The surface covered by this antibody Fv consisted of target strands joined by an acidic loop, with a basic patch and a short polar loop alongside. The target was a DUF1659 domain-containing protein from Evansella. All structures, and all verdicts on binding, were computed rather than measured.

Target sequence: MGDLTSTRLSVVYIADYTTDGDPVFKVRQFRNILPQASNENLFNAAVAISSLQQHELHRVERNNSYELAE

Starting design: VH: QVQLQQSGPGLVKPSQTLSLTCTVAGGSISEKYDNWSWIRQPAGKGLEWIGRIQGNGITNYNPSLKSRVTISVDTSKNQFSLRLSSVTAEDTAVYYCARAYIIESTGSSYMDVWGKGTTVTVSS VL: AIRMTQSPSSLSASVGDRVTITCQASQDIWDDLNWYQQKPGKAPKLLIYVADKLQTGVPSRFSGSGFGTDFTFTISSLQPEDIATYYCQQSDGWPWTFGQGTKLEIK

Backbone model:
Amino acid sequence: MGDLTSTRLSVVYIADYTTDGDPVFKVRQFRNILPQASNENLFNAAVAISSLQQHELHRVERNNSYELAE
Amino acid sequence: QVQLQQSGPGLVKPSQTLSLTCTVAGGSISEKYDNWSWIRQPAGKGLEWIGRIQGNGITNYNPSLKSRVTISVDTSKNQFSLRLSSVTAEDTAVYYCARAYIIESTGSSYMDVWGKGTTVTVSS
Amino acid sequence: AIRMTQSPSSLSASVGDRVTITCQASQDIWDDLNWYQQKPGKAPKLLIYVADKLQTGVPSRFSGSGFGTDFTFTISSLQPEDIATYYCQQSDGWPWTFGQGTKLEIK
């Protein structure tokens, strides 16, 4: 059975801007996320985590890895 | 190779404005990933970050000093400056300017070039 | 503001000793932690950035480690020229803040 083996949550912040006005990103990755966690719950968790720090939240990403079977 | 040259008076009277200038040599103050900080250190004590400015004029100030501090940049002279108003004896310190570098890929920052420091005494 | 607490405040060691200084942040700063050396009468000098990266021109006896809130700075074999005060500094959030410093002396 091809199984979901891991889920990572990436919270992307704007850490600063360059002198040209381009954003510079910080990515905070959380490992050991329950694979069955819903996208809604992950987004709400990321927003809550984002409220504990001062950088602007830019985007939230979910990355799933699957073990392939023949 | 970037170097920082500090100038400004070493003696300031209470209630006046402290004014210091830092000149960037060997590079442009407008470099994309550079920003420019002021730090101070009272004699025998630790370091206190005052604030920073980017070449485009964006600033961040230490909230402990925000009501009294202005950092400005003059790109035509390749200089940035500190003004600290309403000084008291508590503002007596060595003042440093520094270049901070922002790593594009991670957004992490560090201060890798420092001026030699200016001793400022607030006394009547 | 993020508080940075260094231990110890002062330290005496012999030439050749392994020296360890710790730094604790009041909140998670990931790896946004830098170490500076300051000799008497001189400006600070960057030694380690992003917790564990050695600045160009800094001898390999200096190293750093840590992630989150607990960080360690190590001198593997103390040399006479390492007499200085050492500071950690976080760059995760405004205002940037320093530890109170660790004064290192040679016995």

Numbering is sequential along each chain, with binder residues marked VH or VL. At the start, VH gathered around target D16 to V24, while VL met target K26, R28, F30, Q54 and H55.

Owing to the first trial's edits, VH K32->L/N56->D, the modelled complex weakened greatly. VH K32 had formed a salt bridge with target D22, and both original residues had hydrogen-bonded to the backbone of target T19. The variant could not be placed reliably. Removing a positive charge and adding a negative one probably suited this acidic loop poorly.

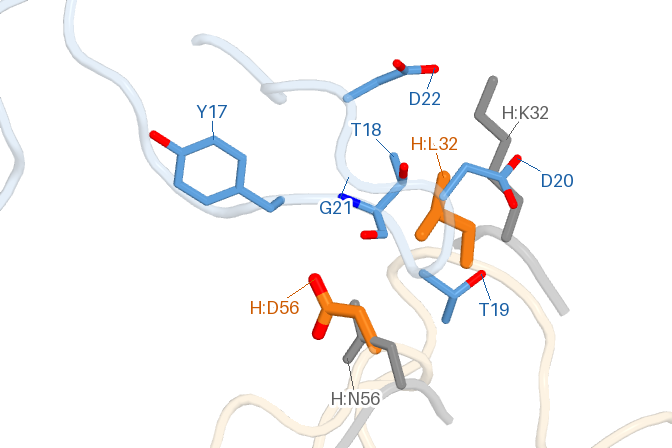
VH K32->L/N56->D overlaid on the earlier pose near target T19 and D22, with old side chains gray, new ones orange and target residues blue. These views use one predicted model apiece and draw its polar contacts as dashes; the description keeps to bonds found in a majority of the models.

Carrying VH Y33->D/G107->L, the binder was predicted to fall far short of the starting design. VH Y33 had rested against target T18, and VH G107 had grazed target V24 to K26. No dependable pose emerged, perhaps because a ring was lost or because leucine crowded the strand.

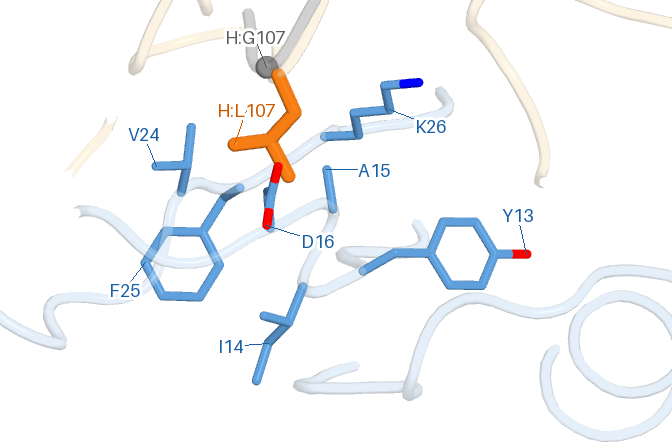
VH G107->L overlaid on the earlier pose beside target V24, F25 and K26.

VH Q54->I with VL D31->W/D32->E seemed to enhance predicted affinity, and all three were kept. VH I54 traded a hydrogen bond to the backbone of target Y17 for packing against Y17 and T19, and VH I58 joined it on that tyrosine. VL W31 only brushed the target, while VL E32 bridged to target R28 but no longer K26. The added nonpolar contact may have outweighed the losses, which included the VH K32 bridge.

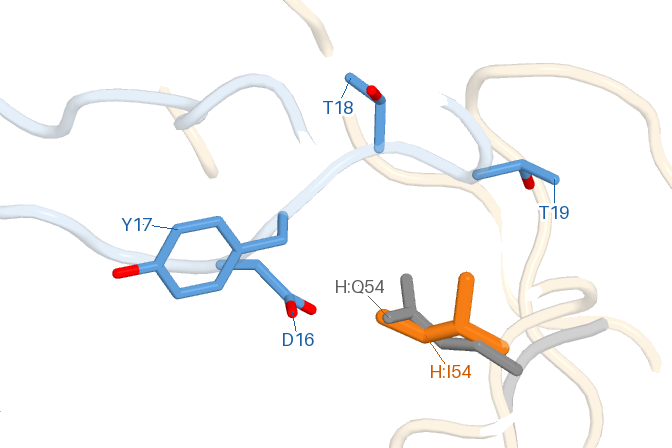
VH Q54->I beside target Y17 and T19.

With VH G107->Y and VL E32->W, the computed complex became much weaker and had no trustworthy pose. VH G107 had shared a backbone hydrogen bond with target F25, a close approach that probably left little room for a ring. Tryptophan also lacked the charge that had paired VL E32 with target R28.

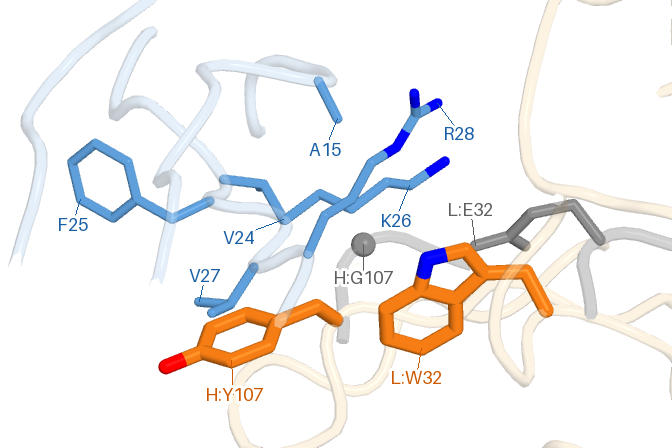
VH G107->Y and VL E32->W near target F25 and R28.

The design bearing VH N35->L/R52->W/N56->I was predicted to underperform the best design so far by a wide margin. The edits removed the arginine paired with target D16, an asparagine beside it, and another that bonded to the backbone of target T19. The new contacts were uncertain, but these polar sites plausibly lost needed partners.

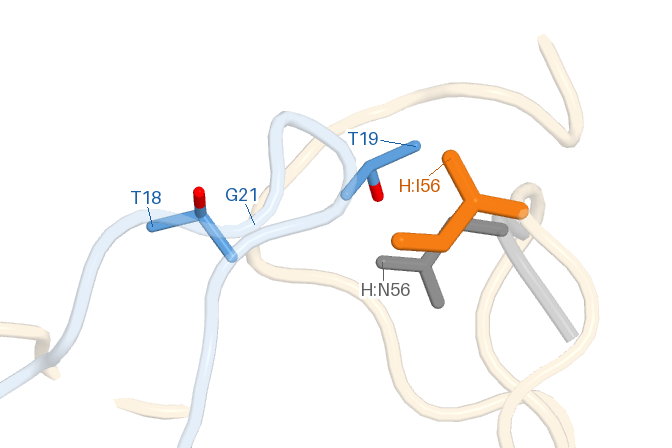
VH N56->I overlaid on the earlier pose near target T18, T19 and G21.

VH E31->L/R52->K/I103->H appeared to diminish modelled affinity. VH K52 preserved the bridge to target D16, and VH H103 stayed peripheral. However, VH L31 lost a backbone hydrogen bond to target T19, and VH I54 and I58 lost some packing, so conserving the bridge was not enough.

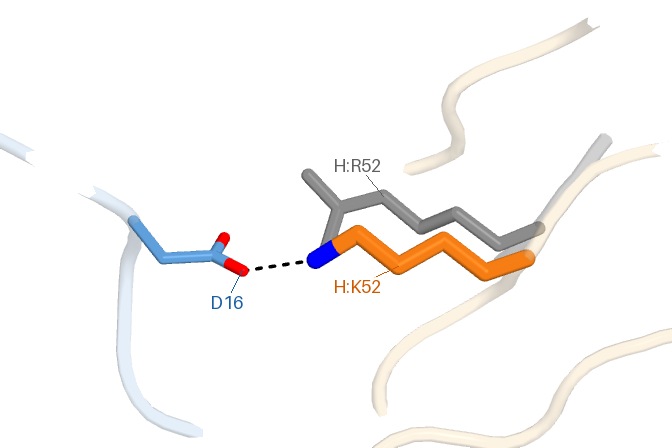
VH R52->K facing target D16.

Owing to VL I29->V/G93->D, the predicted complex strengthened, and this became the best design so far. Where glycine had hardly reached the target, VL D93 lay against target Q53 and Q54 and hydrogen-bonded to the latter's backbone. VL W94 also gained contact with target H55. Filling this polar site was a plausible benefit, though VL V29, which made no lasting contact, could have helped indirectly.

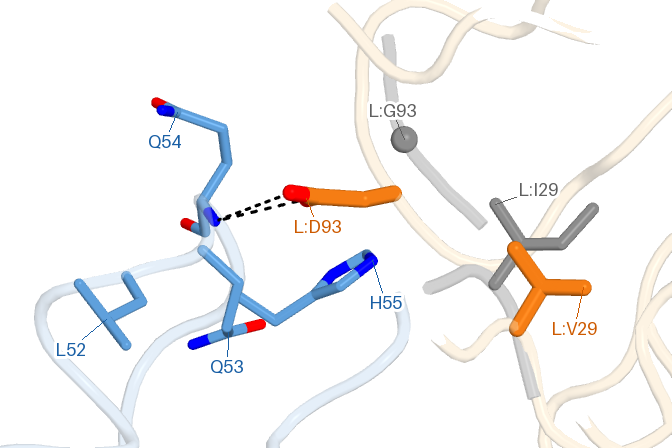
VL I29->V/G93->D with target Q53, Q54 and H55.

With VH R52->F/I58->V, the binder trailed far behind in computed binding, and its placement was unresolved. Phenylalanine could not replace the salt bridge to target D16, and valine offered less surface to target Y17 than isoleucine had.

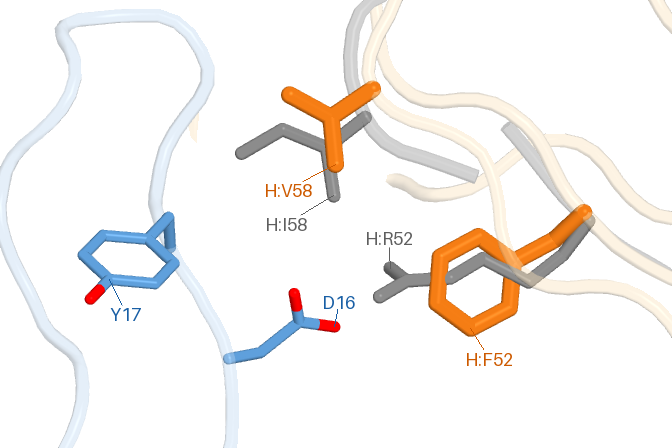
VH R52->F/I58->V overlaid on the earlier pose beside target D16 and Y17.

VH E31->S/I54->Y with VL D93->V sharply lowered predicted affinity. VH S31 hydrogen-bonded to target T19, and VH Y54 to target D16 and Y17, but VH I58 left Y17. VL V93 kept only its packing against target Q54. The added hydrogen bonds apparently did not repay these losses.

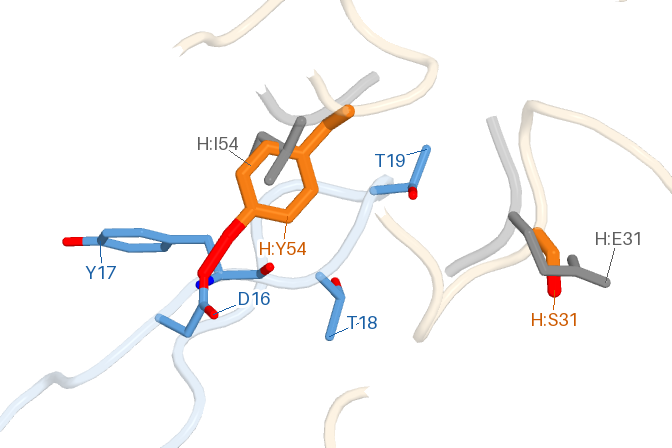
VH E31->S/I54->Y along target D16 to T19.

After VH E31->D and VL D92->T, the modelled complex weakened. VH D31 remained marginal. VL T92 retained its backbone hydrogen bonds but gave up salt bridges to target K26 and R28. Although VL E32 picked up K26, the basic patch seemed to prefer two acids.

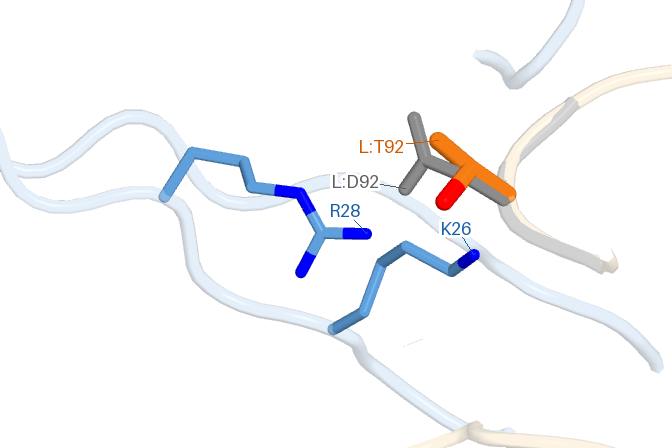
VL D92->T facing target K26 and R28.

Carrying VH E104->I and VL E32->F, the binder was expected to bind far less well than the best design so far. VH I104 settled against target V24 and VL F32 against target K26, but the latter could not bridge to R28. VH I54 and I58 both left target Y17. The new packing was seemingly a poor exchange.

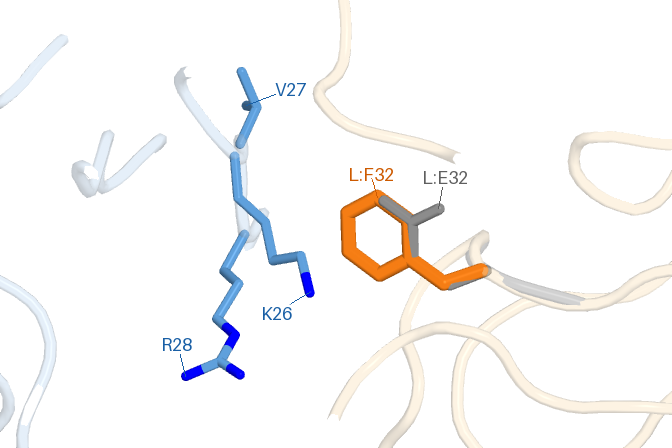
VL E32->F near target K26 and R28, with the old binder overlaid on the new pose.

VH I102->F with VL E32->P seemed to cut computed affinity severely, leaving no credible pose. VH I102 had fitted against target D16 and V24, where a ring may have been too bulky. Proline removed the charge facing target R28 and may have distorted its own loop.

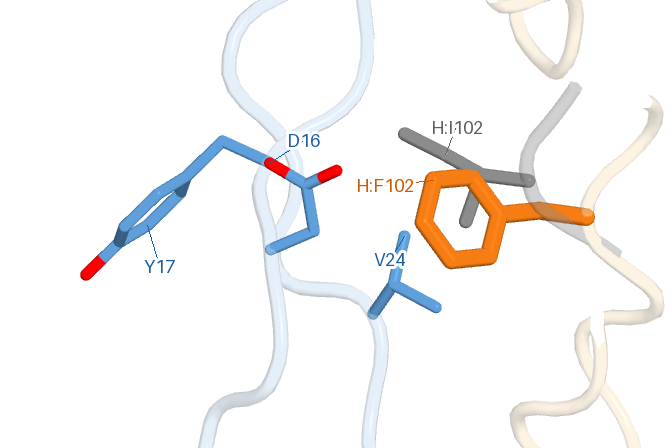
VH I102->F beside target D16 and V24.

Owing to VH I102->L and VL D93->I, the predicted complex weakened. VH L102 kept the contacts with target D16 and V24, whereas VL I93 lost target Q53 and the hydrogen bond to Q54. This echoed the earlier valine and suggested a need for polarity there, although VH I54 also slipped off target Y17.

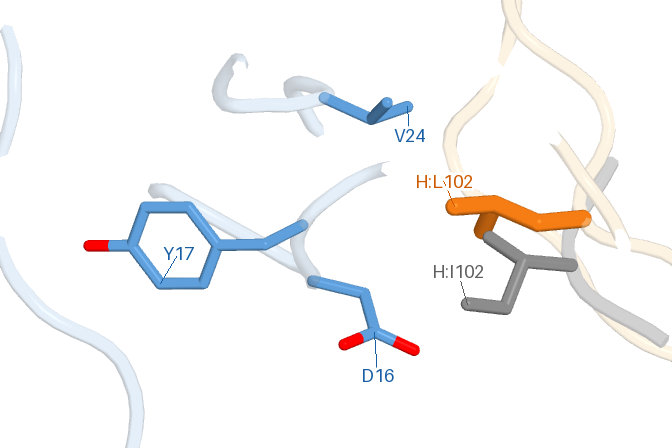
VH I102->L beside target D16, Y17 and V24.

The binder with VL E32->P/D92->G fell far below the best design so far in modelled binding. VL P32 had no stable contact, and VL G92 kept just a backbone hydrogen bond to target K26. Stripping both acids from the basic patch was the likely cost.

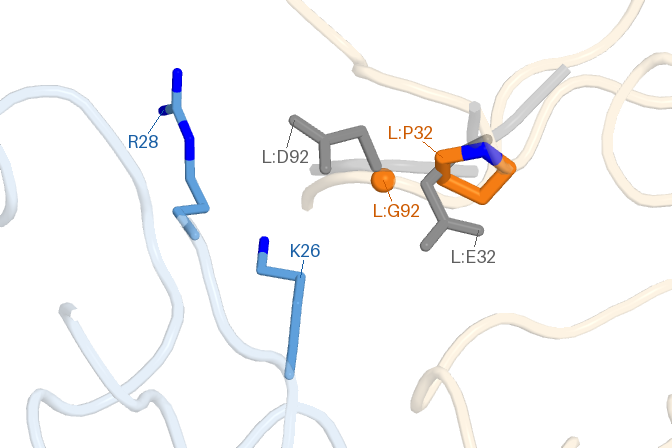
VL E32->P/D92->G opposite target K26 and R28.

VH E31->L/I58->F appeared to reduce predicted affinity. VH L31 skimmed target T19 and VH F58 leaned on target Y17, much as their predecessors had, so the contacts did not explain the decline.

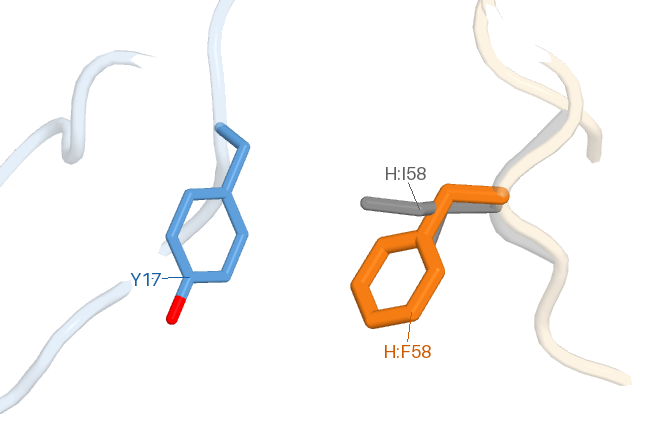
VH I58->F beside target Y17.

With VH D34->Y/I102->L, the computed complex strengthened, and both edits were carried forward. Neither changed partners: VH Y34 grazed target T19, and VH L102 lay against target D16 and V24. Nearby, VH E31 and K32 gained backbone hydrogen bonds to target T19 as VH S30 lost one, and VH K32 recovered its bridge to target D22. Removing an acid near the acidic loop may have helped, but neither edit was tested alone.

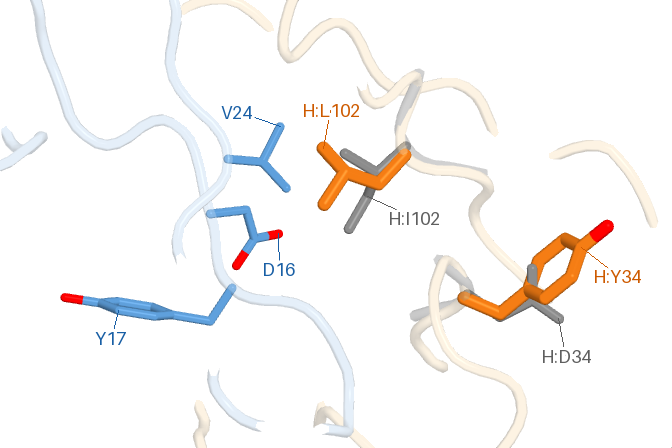
VH D34->Y/I102->L with target D16, Y17 and V24.

Bearing VH N35->R/L102->F/I103->Y, the binder was predicted to do much worse than that design. VH R35 gained a salt bridge to target D16, but VH F102 lost target V24, which VH Y103 scarcely reached. VH K32 also lost its bridge. The larger side chains may have crowded the site.

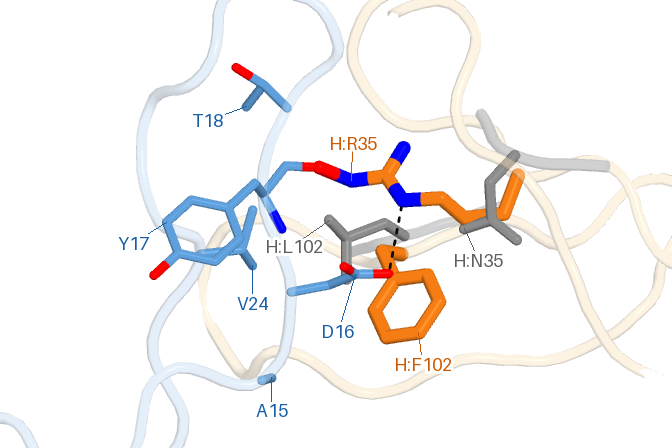
VH N35->R/L102->F around target D16, Y17 and V24.

VH I103->G with VL D93->K seemed to diminish modelled affinity greatly. VH G103 stayed marginal, while VL K93 lost aspartate's packing and hydrogen bond, and VL W94 lost its bond to target H55. Lysine probably fitted this loop poorly, though glycine may also have loosened the VH loop.

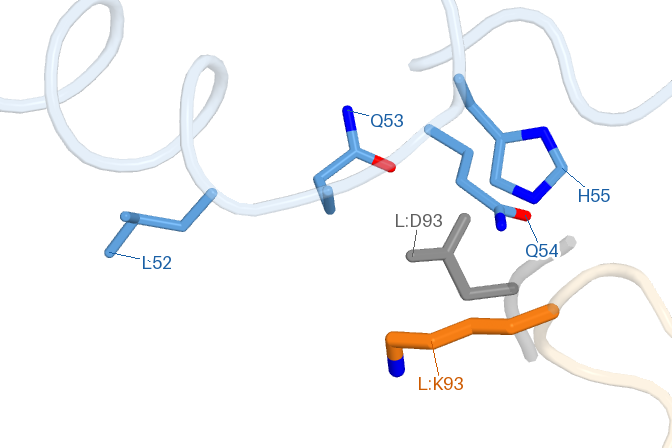
VL D93->K near target Q53, Q54 and H55.

The best design overall combined VH D34->Y/Q54->I/I102->L with VL I29->V/D31->W/D32->E/G93->D. It had a confidently modelled interface and was predicted to bind far better than the start.

Final design: VH: QVQLQQSGPGLVKPSQTLSLTCTVAGGSISEKYYNWSWIRQPAGKGLEWIGRIIGNGITNYNPSLKSRVTISVDTSKNQFSLRLSSVTAEDTAVYYCARAYLIESTGSSYMDVWGKGTTVTVSS VL: AIRMTQSPSSLSASVGDRVTITCQASQDVWWELNWYQQKPGKAPKLLIYVADKLQTGVPSRFSGSGFGTDFTFTISSLQPEDIATYYCQQSDDWPWTFGQGTKLEIK

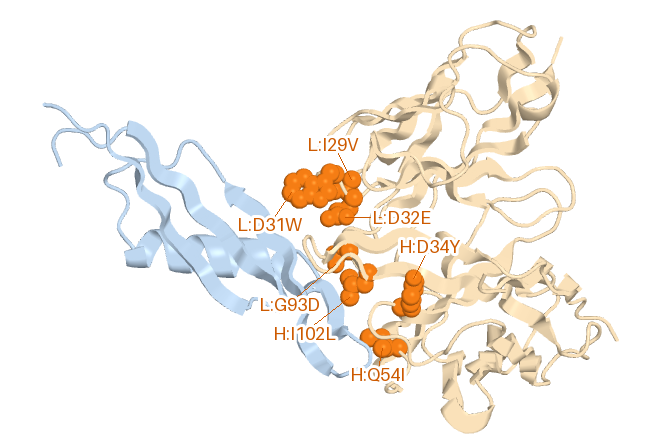
The whole final complex, with the target pale blue, the binder pale orange and side chains differing from the start as orange spheres.

The predictions favored matching charges on both sides of the site: VH R52 and K32 opposite target D16 and D22, and VL E32 and D92 at the basic patch of target K26 and R28. They favored medium aliphatic side chains for packing, with VH I54 and I58 on target Y17 and leucine or isoleucine at VH 102 against target V24. Short polar residues, VH N56 and VL D93, suited the backbone of target T19 and Q54, while the rings of VH Y33, VL W30 and VL W94 covered target T18, F30 and H55.

Because edits always came in groups, these preferences remained inferences. The changes to avoid, as predicted, were aromatics at VH 52 or 102, bulk at VH G107, and loss of the acids at VL 32, 92 and 93.